A nanobody against a DUF4367 protein from Methanobrevibacter smithii

The target, a DUF4367 domain-containing protein or one domain of it, has the sequence: MINGYEQDYESIINEDSTNLYGDPIHSYTVSFNGEDGSVTISIMTRYSEPFTQEDALDAGSNNQYMTSTVENIGGKTGKLVEDRSLGHSEYSFWYVEDGVEIVIDSDSVDKIEYVISNAN

The starting nanobody has the sequence: QVQLQESGGGLVQAGGSLRLSCTVSGRLLSTSYVGWFRQAAGKGREFVAAMNWYNDDAYHTDSVKGRFTISKDSAKNTMYLQMNSLKPEDTAVYYCAHILGISESSGTVPIDNWGQGTQVTVSS

The two are predicted to dock like this:
């Protein structure tokens, strides 16, 4: 639950799959809709071994559309990826908490910080 | 909100070929991939292949390398999976997925939407 946002129940992904390398993972992805747009939260658990902070800090790349930097947002150190390919900024913030990898997607770093500070 | 519609599944004999299509609509970013997962009966969804929507960066799981090729036609907003040298173990429902980004270090592929799936059945 995130104050000022409504959960999009049809957006929920909650299932086991394999990742890029065939490792079994559990994924929980949900979008929340607010007046100023939406926020998507993805939570991944790797069954074979916990994620490490280094896993998240290697996210993203740098090119003409995309900038990635290590940032502290809402007290979490992670990788902020800014994508400008649509003519405005979209962000994903990748971090690890208690061995779980979390990705938050939004058009605003302030919304990402709000989610980190206010999500249960 | 990215929407996905698969087509092209069917019944084929071992050694045969099929081409799957995924028509994509909505807003995609330069970090976005469109990919294919498959789900055999009684199993979870297995990553098969993905391609970046804006460039040619592509990934294939080892069991399909050399046999399956992901490609795109940007003018038709369509991603393809060409499946050659099909084997009975390739039998599954194939799902198209919108991937928000890929981390090579963790292998993570966050997904925010799936297509409805298309059945591929490979008979011996």
């Amino acid at each position: 639950m995130i104050n000022g946002y409504e959960q999009d129940y049809e957006s929920i992904i909650n299932e086991d799959s394999t990742n890029l390398y065939g490792d079994p993972i559990h994924s929980y992805t949900v979008s929340f809709n607010g007046e100023d747009g939406s926020v998507t939260i993805s939570i991944m658990t790797r069954y074979s071994e916990p994620f490490t902070q280094e896993d998240a800090l290697d996210a993203g790349s740098n090119n003409q559309y995309m900038t990635s930097t290590v940032e502290n947002i809402g007290g979490k150190t992670g990788k902020l990826v800014e994508d400008r390919s649509l003519g405005h900024s979209e962000y994903s913030f990748w971090y690890v908490e208690d061995g779980v990898e979390i990705v938050i997607d939004s058009d605003s770093v302030d919304k990402i910080e709000y989610v980190i500070s206010n999500a249960n | 909100q990215v929407q996905l519609q698969e087509s092209g599944g069917g019944l084929v004999q071992a050694g045969g070929s099929l081409r799957l299509s995924c028509t994509v609509s909505g807003r995609l970013l330069s970090t976005s991939y469109v990919g294919w997962f498959r789900q055999a009966a009684g199993k979870g969804r297995e990553f098969v292949a993905a391609m970046n929507w804006y460039n040619d960066d592509a990934y294939h799981t080892d069991s399909v390398k050399g046999r399956f090729t992901i490609s795109k036609d940007s003018a038709k907003n369509t991603m393809y999976l060409q499946m050659n040298s099909l084997k009975p173990e390739d039998t599954a429902v194939y799902y198209c997925a919108h991937i928000l980004g890929i981390s090579e270090s963790s292998g993570t592929v966050p997904i925010d939407n799936w297509g409805q799936g298309t059945q591929v059945t490979v008979s011996s």

The site spreads across the target's strands and adjoining helices and loops. The binder's CDR3 lies over target M44, F51, W94 and E101, between a helix bearing D55 and D58 and the segment from N19 to Y21. CDR1 meets the target around D83, L86 and E90, while the framework meets target E15 and T18. Numbering runs sequentially along each chain and follows no antibody scheme.

Every structure and binding outcome here is computed, not measured. Each round mutates the parent sequence, the best design so far, and only improvements are carried forward.

In round 1, the T108K variant is predicted to bind the target far worse than the parent sequence. Binder T108, in CDR3, rests against target M44 and W94 and hydrogen-bonds to E101. With lysine, no reliable binding pose emerges. Its charge complements glutamate, but the side chain is probably too long for this space.

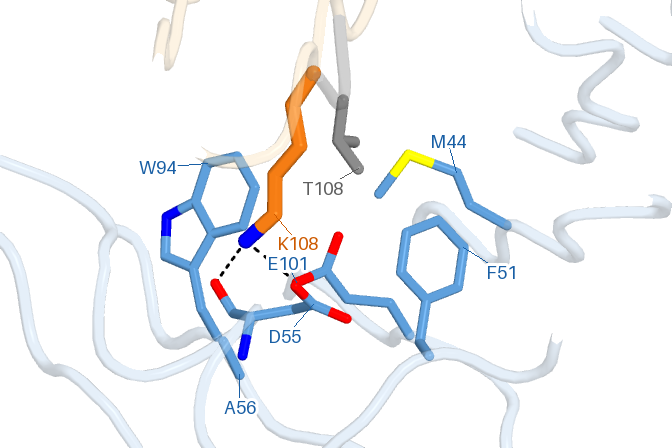
T108K beside target M44, W94 and E101, with the old side chain gray, the new one orange and target residues blue. These views use one predicted model apiece and draw its polar contacts as dashes; the description keeps to bonds found in a majority of the models.

For L29D/G107T/N113Y in round 2, the predicted outcome is a large loss of affinity. In the parent, CDR1 L29 lies against target L86 and E90; in CDR3, G107 shares a backbone hydrogen bond with target L20 and N113 grazes target I13. The variant cannot be placed with confidence. Charge repulsion at 29 and crowding at 107 are both plausible, but neither is isolated.

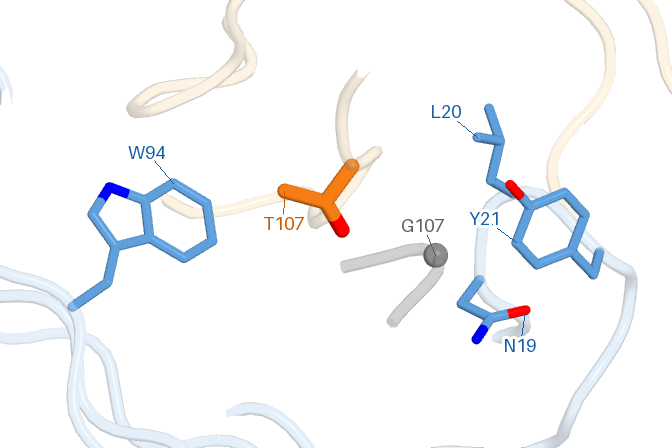
G107T near target N19, L20 and Y21, with the variant laid onto the earlier pose.

In round 3, G107N performs far worse than the parent sequence in the prediction. The asparagine hydrogen-bonds to target N19, but the backbone bond to target L20 disappears, as do those from binder E104 and S106 to target Y21 and N19. Glycine probably permits a loop shape that aligns this whole stretch of backbone.

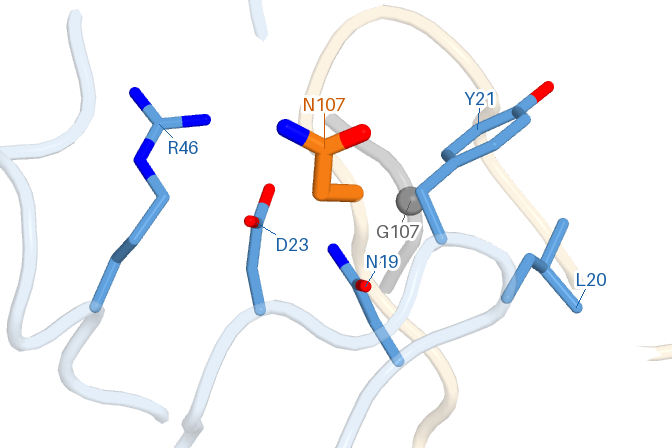
G107N beside target N19, L20 and Y21.

The G101R/E104P/T108D variant of round 4 is predicted to bind far worse. Within CDR3, R101 gains a salt bridge to target D105, and P104 keeps the backbone bond to target Y21. However, binder D108 puts a negative charge beside target E101, where threonine offered a hydrogen bond, and binder S106 also loses its bond to that glutamate. Repulsion is a likely cause, though the mutations are not separated.

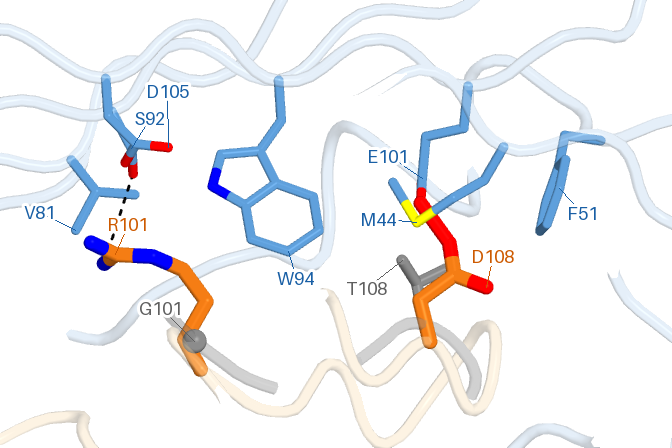
T108D and G101R among target M44, W94, E101 and D105.

For S103N in round 5, the predicted outcome is a gain of affinity. Serine at this CDR3 position simply rests on target W94. Asparagine keeps that contact, reaches target A59, and hydrogen-bonds to target E101 and the D55 backbone. Its amide appears long enough to link the helix and the strand. S103N enters the parent sequence.

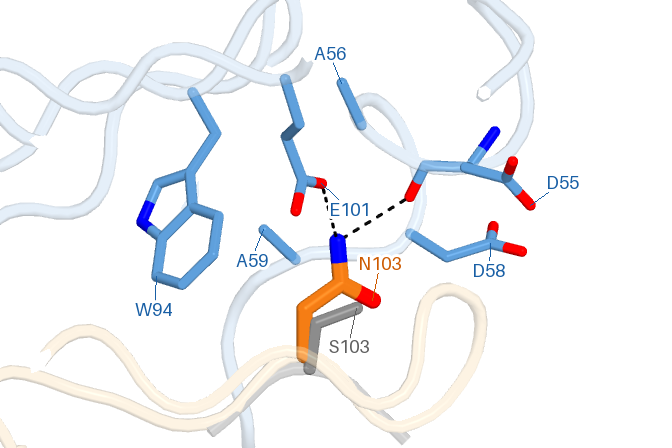
S103N among target D55, A59, W94 and E101.

In round 6, L100V/I102T/S106R is computed to perform far worse than the new parent. All three mutations lie in CDR3, and the binder shifts to a different pose. V100 loses leucine's light contacts, and T102 leaves target L20 for G60 and W94. R106 forms a salt bridge with target E101 but gives up serine's contacts with target N19 and F51. The charge pair apparently cannot compensate for the rearrangement, which cannot be traced to one mutation.

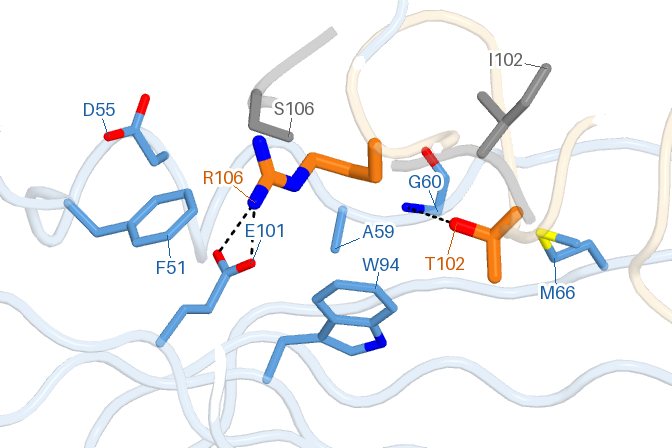
S106R and I102T near target G60, W94 and E101, with the old binder laid onto the new pose.

The N103F variant of round 7 is predicted to bind worse. Phenylalanine still touches target W94 but cannot make asparagine's hydrogen bonds to target D55 and E101. Serine also lacked them, which suggests that these bonds, more than added bulk, explain asparagine's advantage.

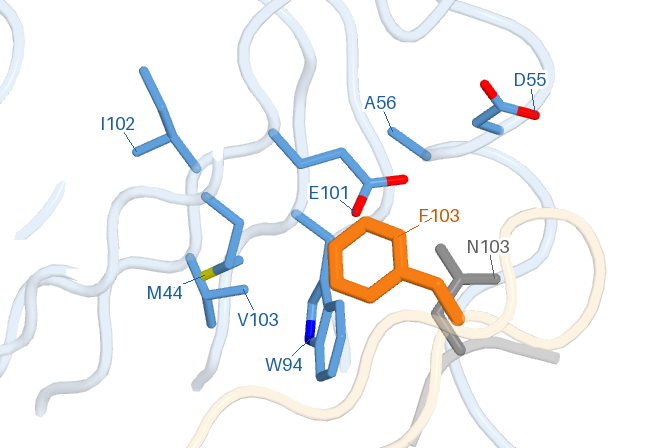
N103F beside target D55, W94 and E101.

For S30R in round 8, the prediction is essentially no change in affinity. In CDR1, serine hydrogen-bonds to target D83 and, through its backbone, S85. Arginine instead bonds to target S38 and pairs with E90, while binder L29 and T31 lose packing. One set of contacts seems to replace another of similar worth, and S30 stays.

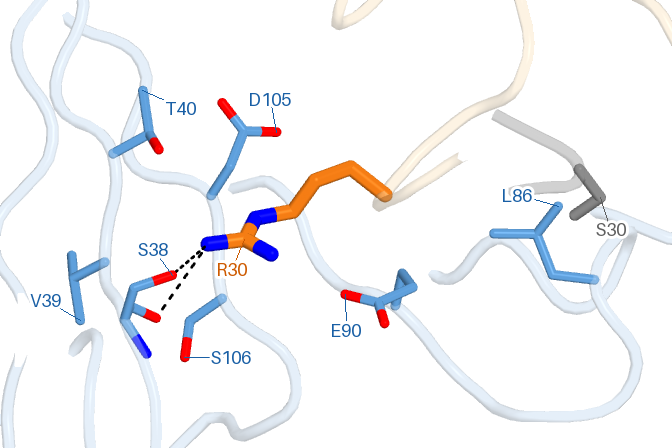
S30R near target S38, E90 and D105, with the old binder laid onto the new pose.

In round 9, T108W performs far worse than the parent sequence in the model. Tryptophan spreads over more of the target, including S42, M44, W94 and V103, but loses the hydrogen bond to E101. Binder P110 also comes away from target M44. Together with the lysine result, this suggests that position 108 needs a small hydroxyl-bearing side chain.

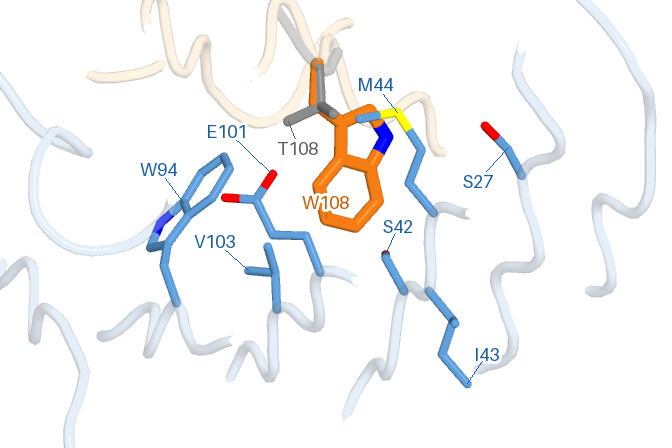
T108W among target S42, M44, W94, E101 and V103.

The L29R variant of round 10 is predicted to bind better. Leucine in CDR1 lies against target D83, L86 and E90, a largely acidic setting for a hydrocarbon. Arginine preserves the packing with D83 and L86, and adds salt bridges to target E90 and D105 and a hydrogen bond to S92. Its long stem and charged tip seem to suit both features of the patch. L29R joins S103N in the parent sequence.

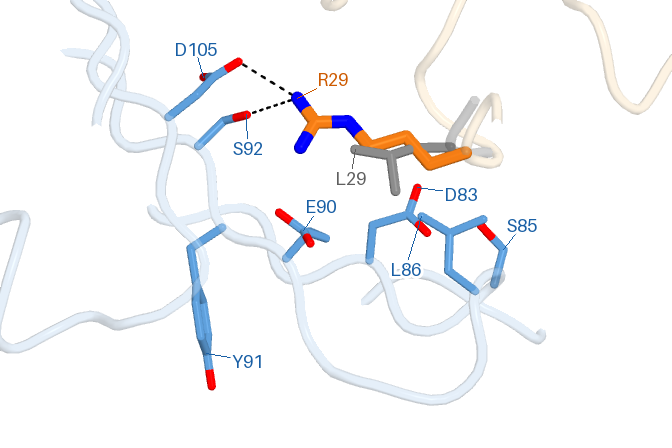
L29R among target D83, L86, E90, S92 and D105.

For S105K in round 11, predicted affinity is about unchanged. This CDR3 serine hydrogen-bonds to target D58, whereas lysine lies along target D55 and D58 without forming a salt bridge. The extra packing may offset the lost bond. The mutation is not adopted in this round.

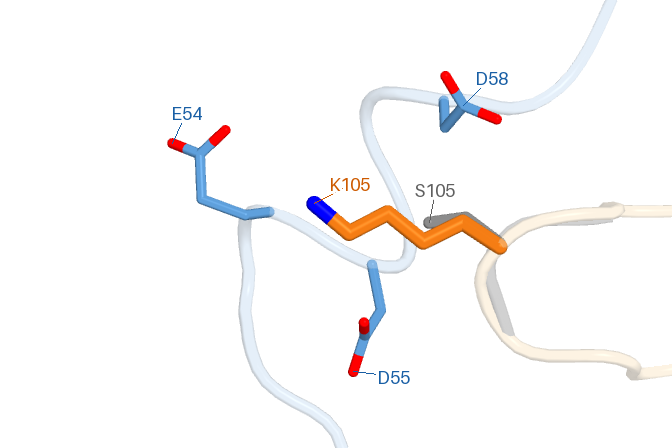
S105K beside target E54, D55 and D58.

In round 12, S106T is computed to perform on par with the parent sequence. Threonine retains the hydrogen bond to target E101 and the backbone bond to target N19, and its extra methyl group seems to fit. Packing increases locally, while binder R29 loses its salt bridge to target E90. Serine is retained.

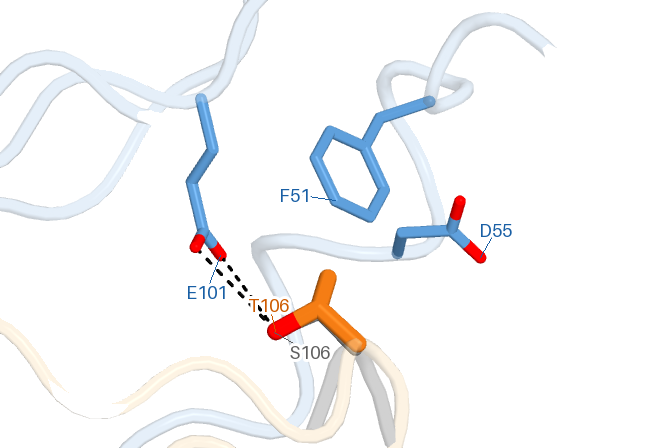
S106T beside target F51, D55 and E101.

The Y54W variant of round 13 is predicted to bind about as well as the parent. Either aromatic side chain at this CDR2 position leans on target Y65 and S85. The larger ring finds no new partner, and tyrosine stays.

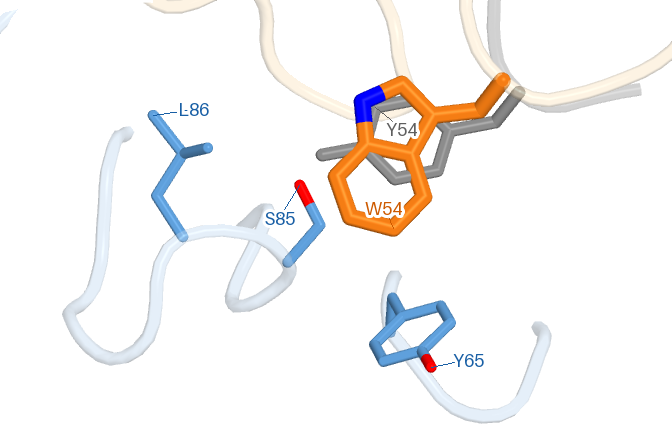
Y54W beside target Y65, S85 and L86.

For R29Y in round 14, the predicted outcome is a loss of affinity. Tyrosine touches target E90 but lacks the salt bridges and the bond to target S92, and neighbouring binder R27 lets go of target L86. A large polar side chain is apparently no substitute for a positive charge here.

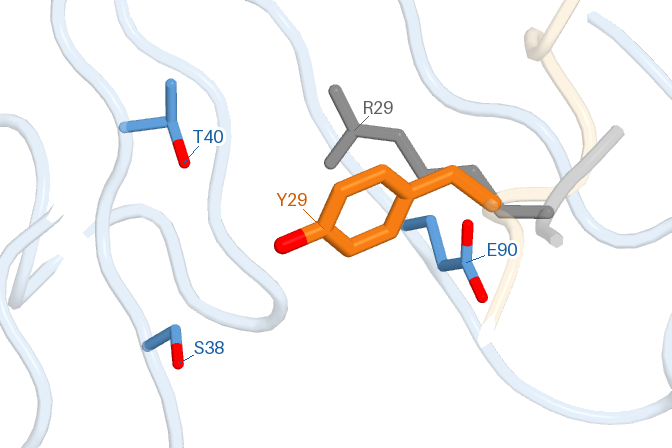
R29Y near target S38, T40 and E90, with the old binder laid onto the new pose.

In round 15, S106W performs far worse than the parent sequence in the prediction. Tryptophan keeps the backbone bond to target N19 and contacts target F51 and D55, but lacks the hydrogen bond to E101 that serine and threonine both make. Binder R27 and R29 also lose contacts, so the bulky ring may disturb the fit well beyond CDR3.

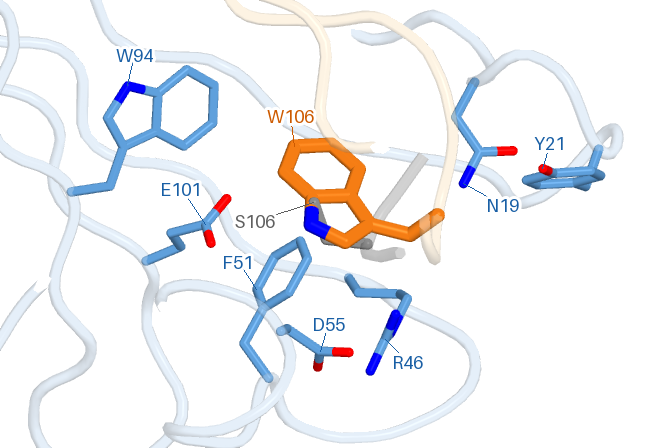
S106W among target N19, F51, D55 and E101.

The E104A variant of round 16 is expected to bind about as well and is not kept. This CDR3 residue bonds to target Y21 through its backbone, which alanine does equally well. Binder R29 loses contacts with target D83, E90 and S92, and it is unclear why that costs so little.

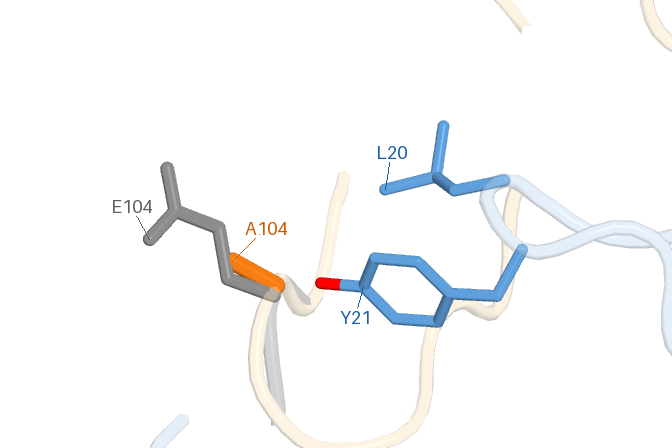
E104A beside target L20 and Y21.

For Y59G/G101A/E104S in round 17, the prediction is a loss of affinity. Glycine removes the CDR2 ring that rests on target L20. In CDR3, A101 settles against target W94, which glycine only brushed, and S104 keeps the backbone bond to target Y21. The missing tyrosine is a plausible cause, but it is not tested alone.

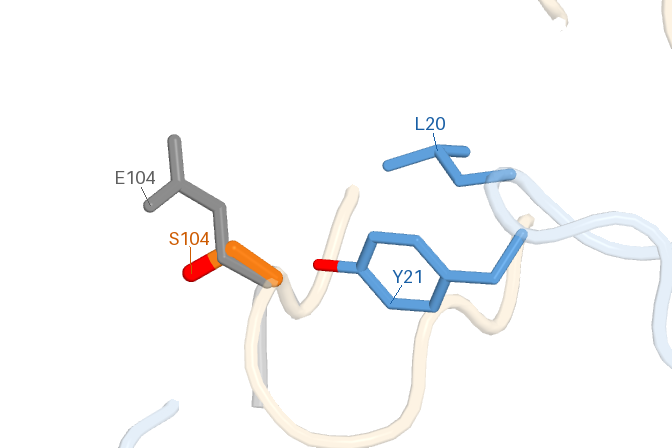
E104S beside target L20 and Y21.

In round 18, S105K/T108S/V109L is predicted to perform better than the parent sequence. In CDR3, K105 again lies along target D55 and D58. S108 gives up contact with target F51 but retains M44 and the hydrogen bond to E101. L109 reaches target N19 as well as the L20 that valine touched. S105K alone was neutral, which points to the other mutations or to the combination, without singling one out. All three are kept.

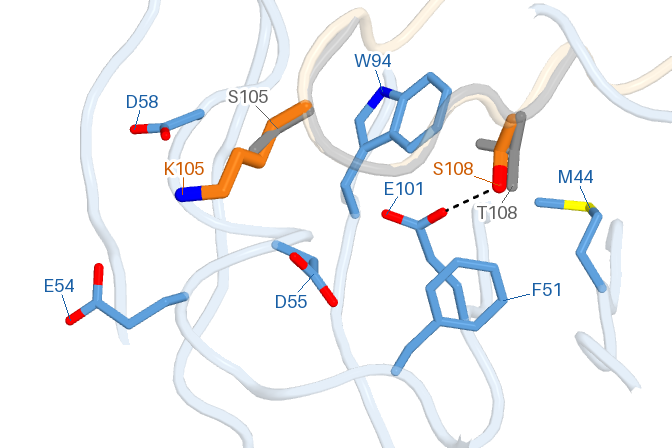
T108S and S105K among target M44, D55, D58 and E101.

The best design overall is L29R/S103N/S105K/T108S/V109L. Its interface is modelled with confidence, and it is predicted to bind far better than the starting nanobody.

Its sequence is: QVQLQESGGGLVQAGGSLRLSCTVSGRLRSTSYVGWFRQAAGKGREFVAAMNWYNDDAYHTDSVKGRFTISKDSAKNTMYLQMNSLKPEDTAVYYCAHILGINEKSGSLPIDNWGQGTQVTVSS

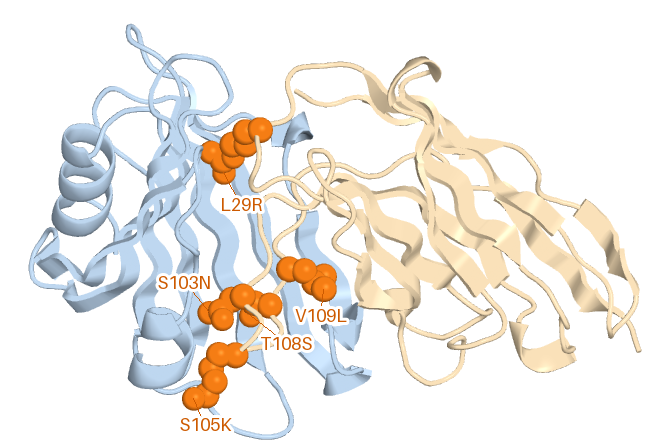
The whole final complex, with the target pale blue, the binder pale orange and side chains that differ from the start as orange spheres.

The predictions favor a binder that surrounds target E101 with compact, neutral hydrogen-bond donors: asparagine at 103, and serine or threonine at 106 and 108. They favor glycine at binder 107, where the backbone pairs with target L20, and arginine at 29, whose salt bridge to target D105 persists while the one to E90 comes and goes. Binder Y59, I102 and L109 cover target L20, and this packing seems worth preserving. Framework R45, F47 and W114 also hold the target between E15 and L20, although their contribution is untested.

Binder positions 30, 54, 104 and 105 tolerate the single mutations tried. The predictions disfavor aromatic rings at 29, 103, 106 and 108, a side chain at 107, and lysine at 108; aspartate at 108 and arginine at 106 are also suspect, though seen only in combinations. On this acidic surface, positive charge appears to help only where it has room to reach a partner without displacing the close hydrogen bonds of CDR3.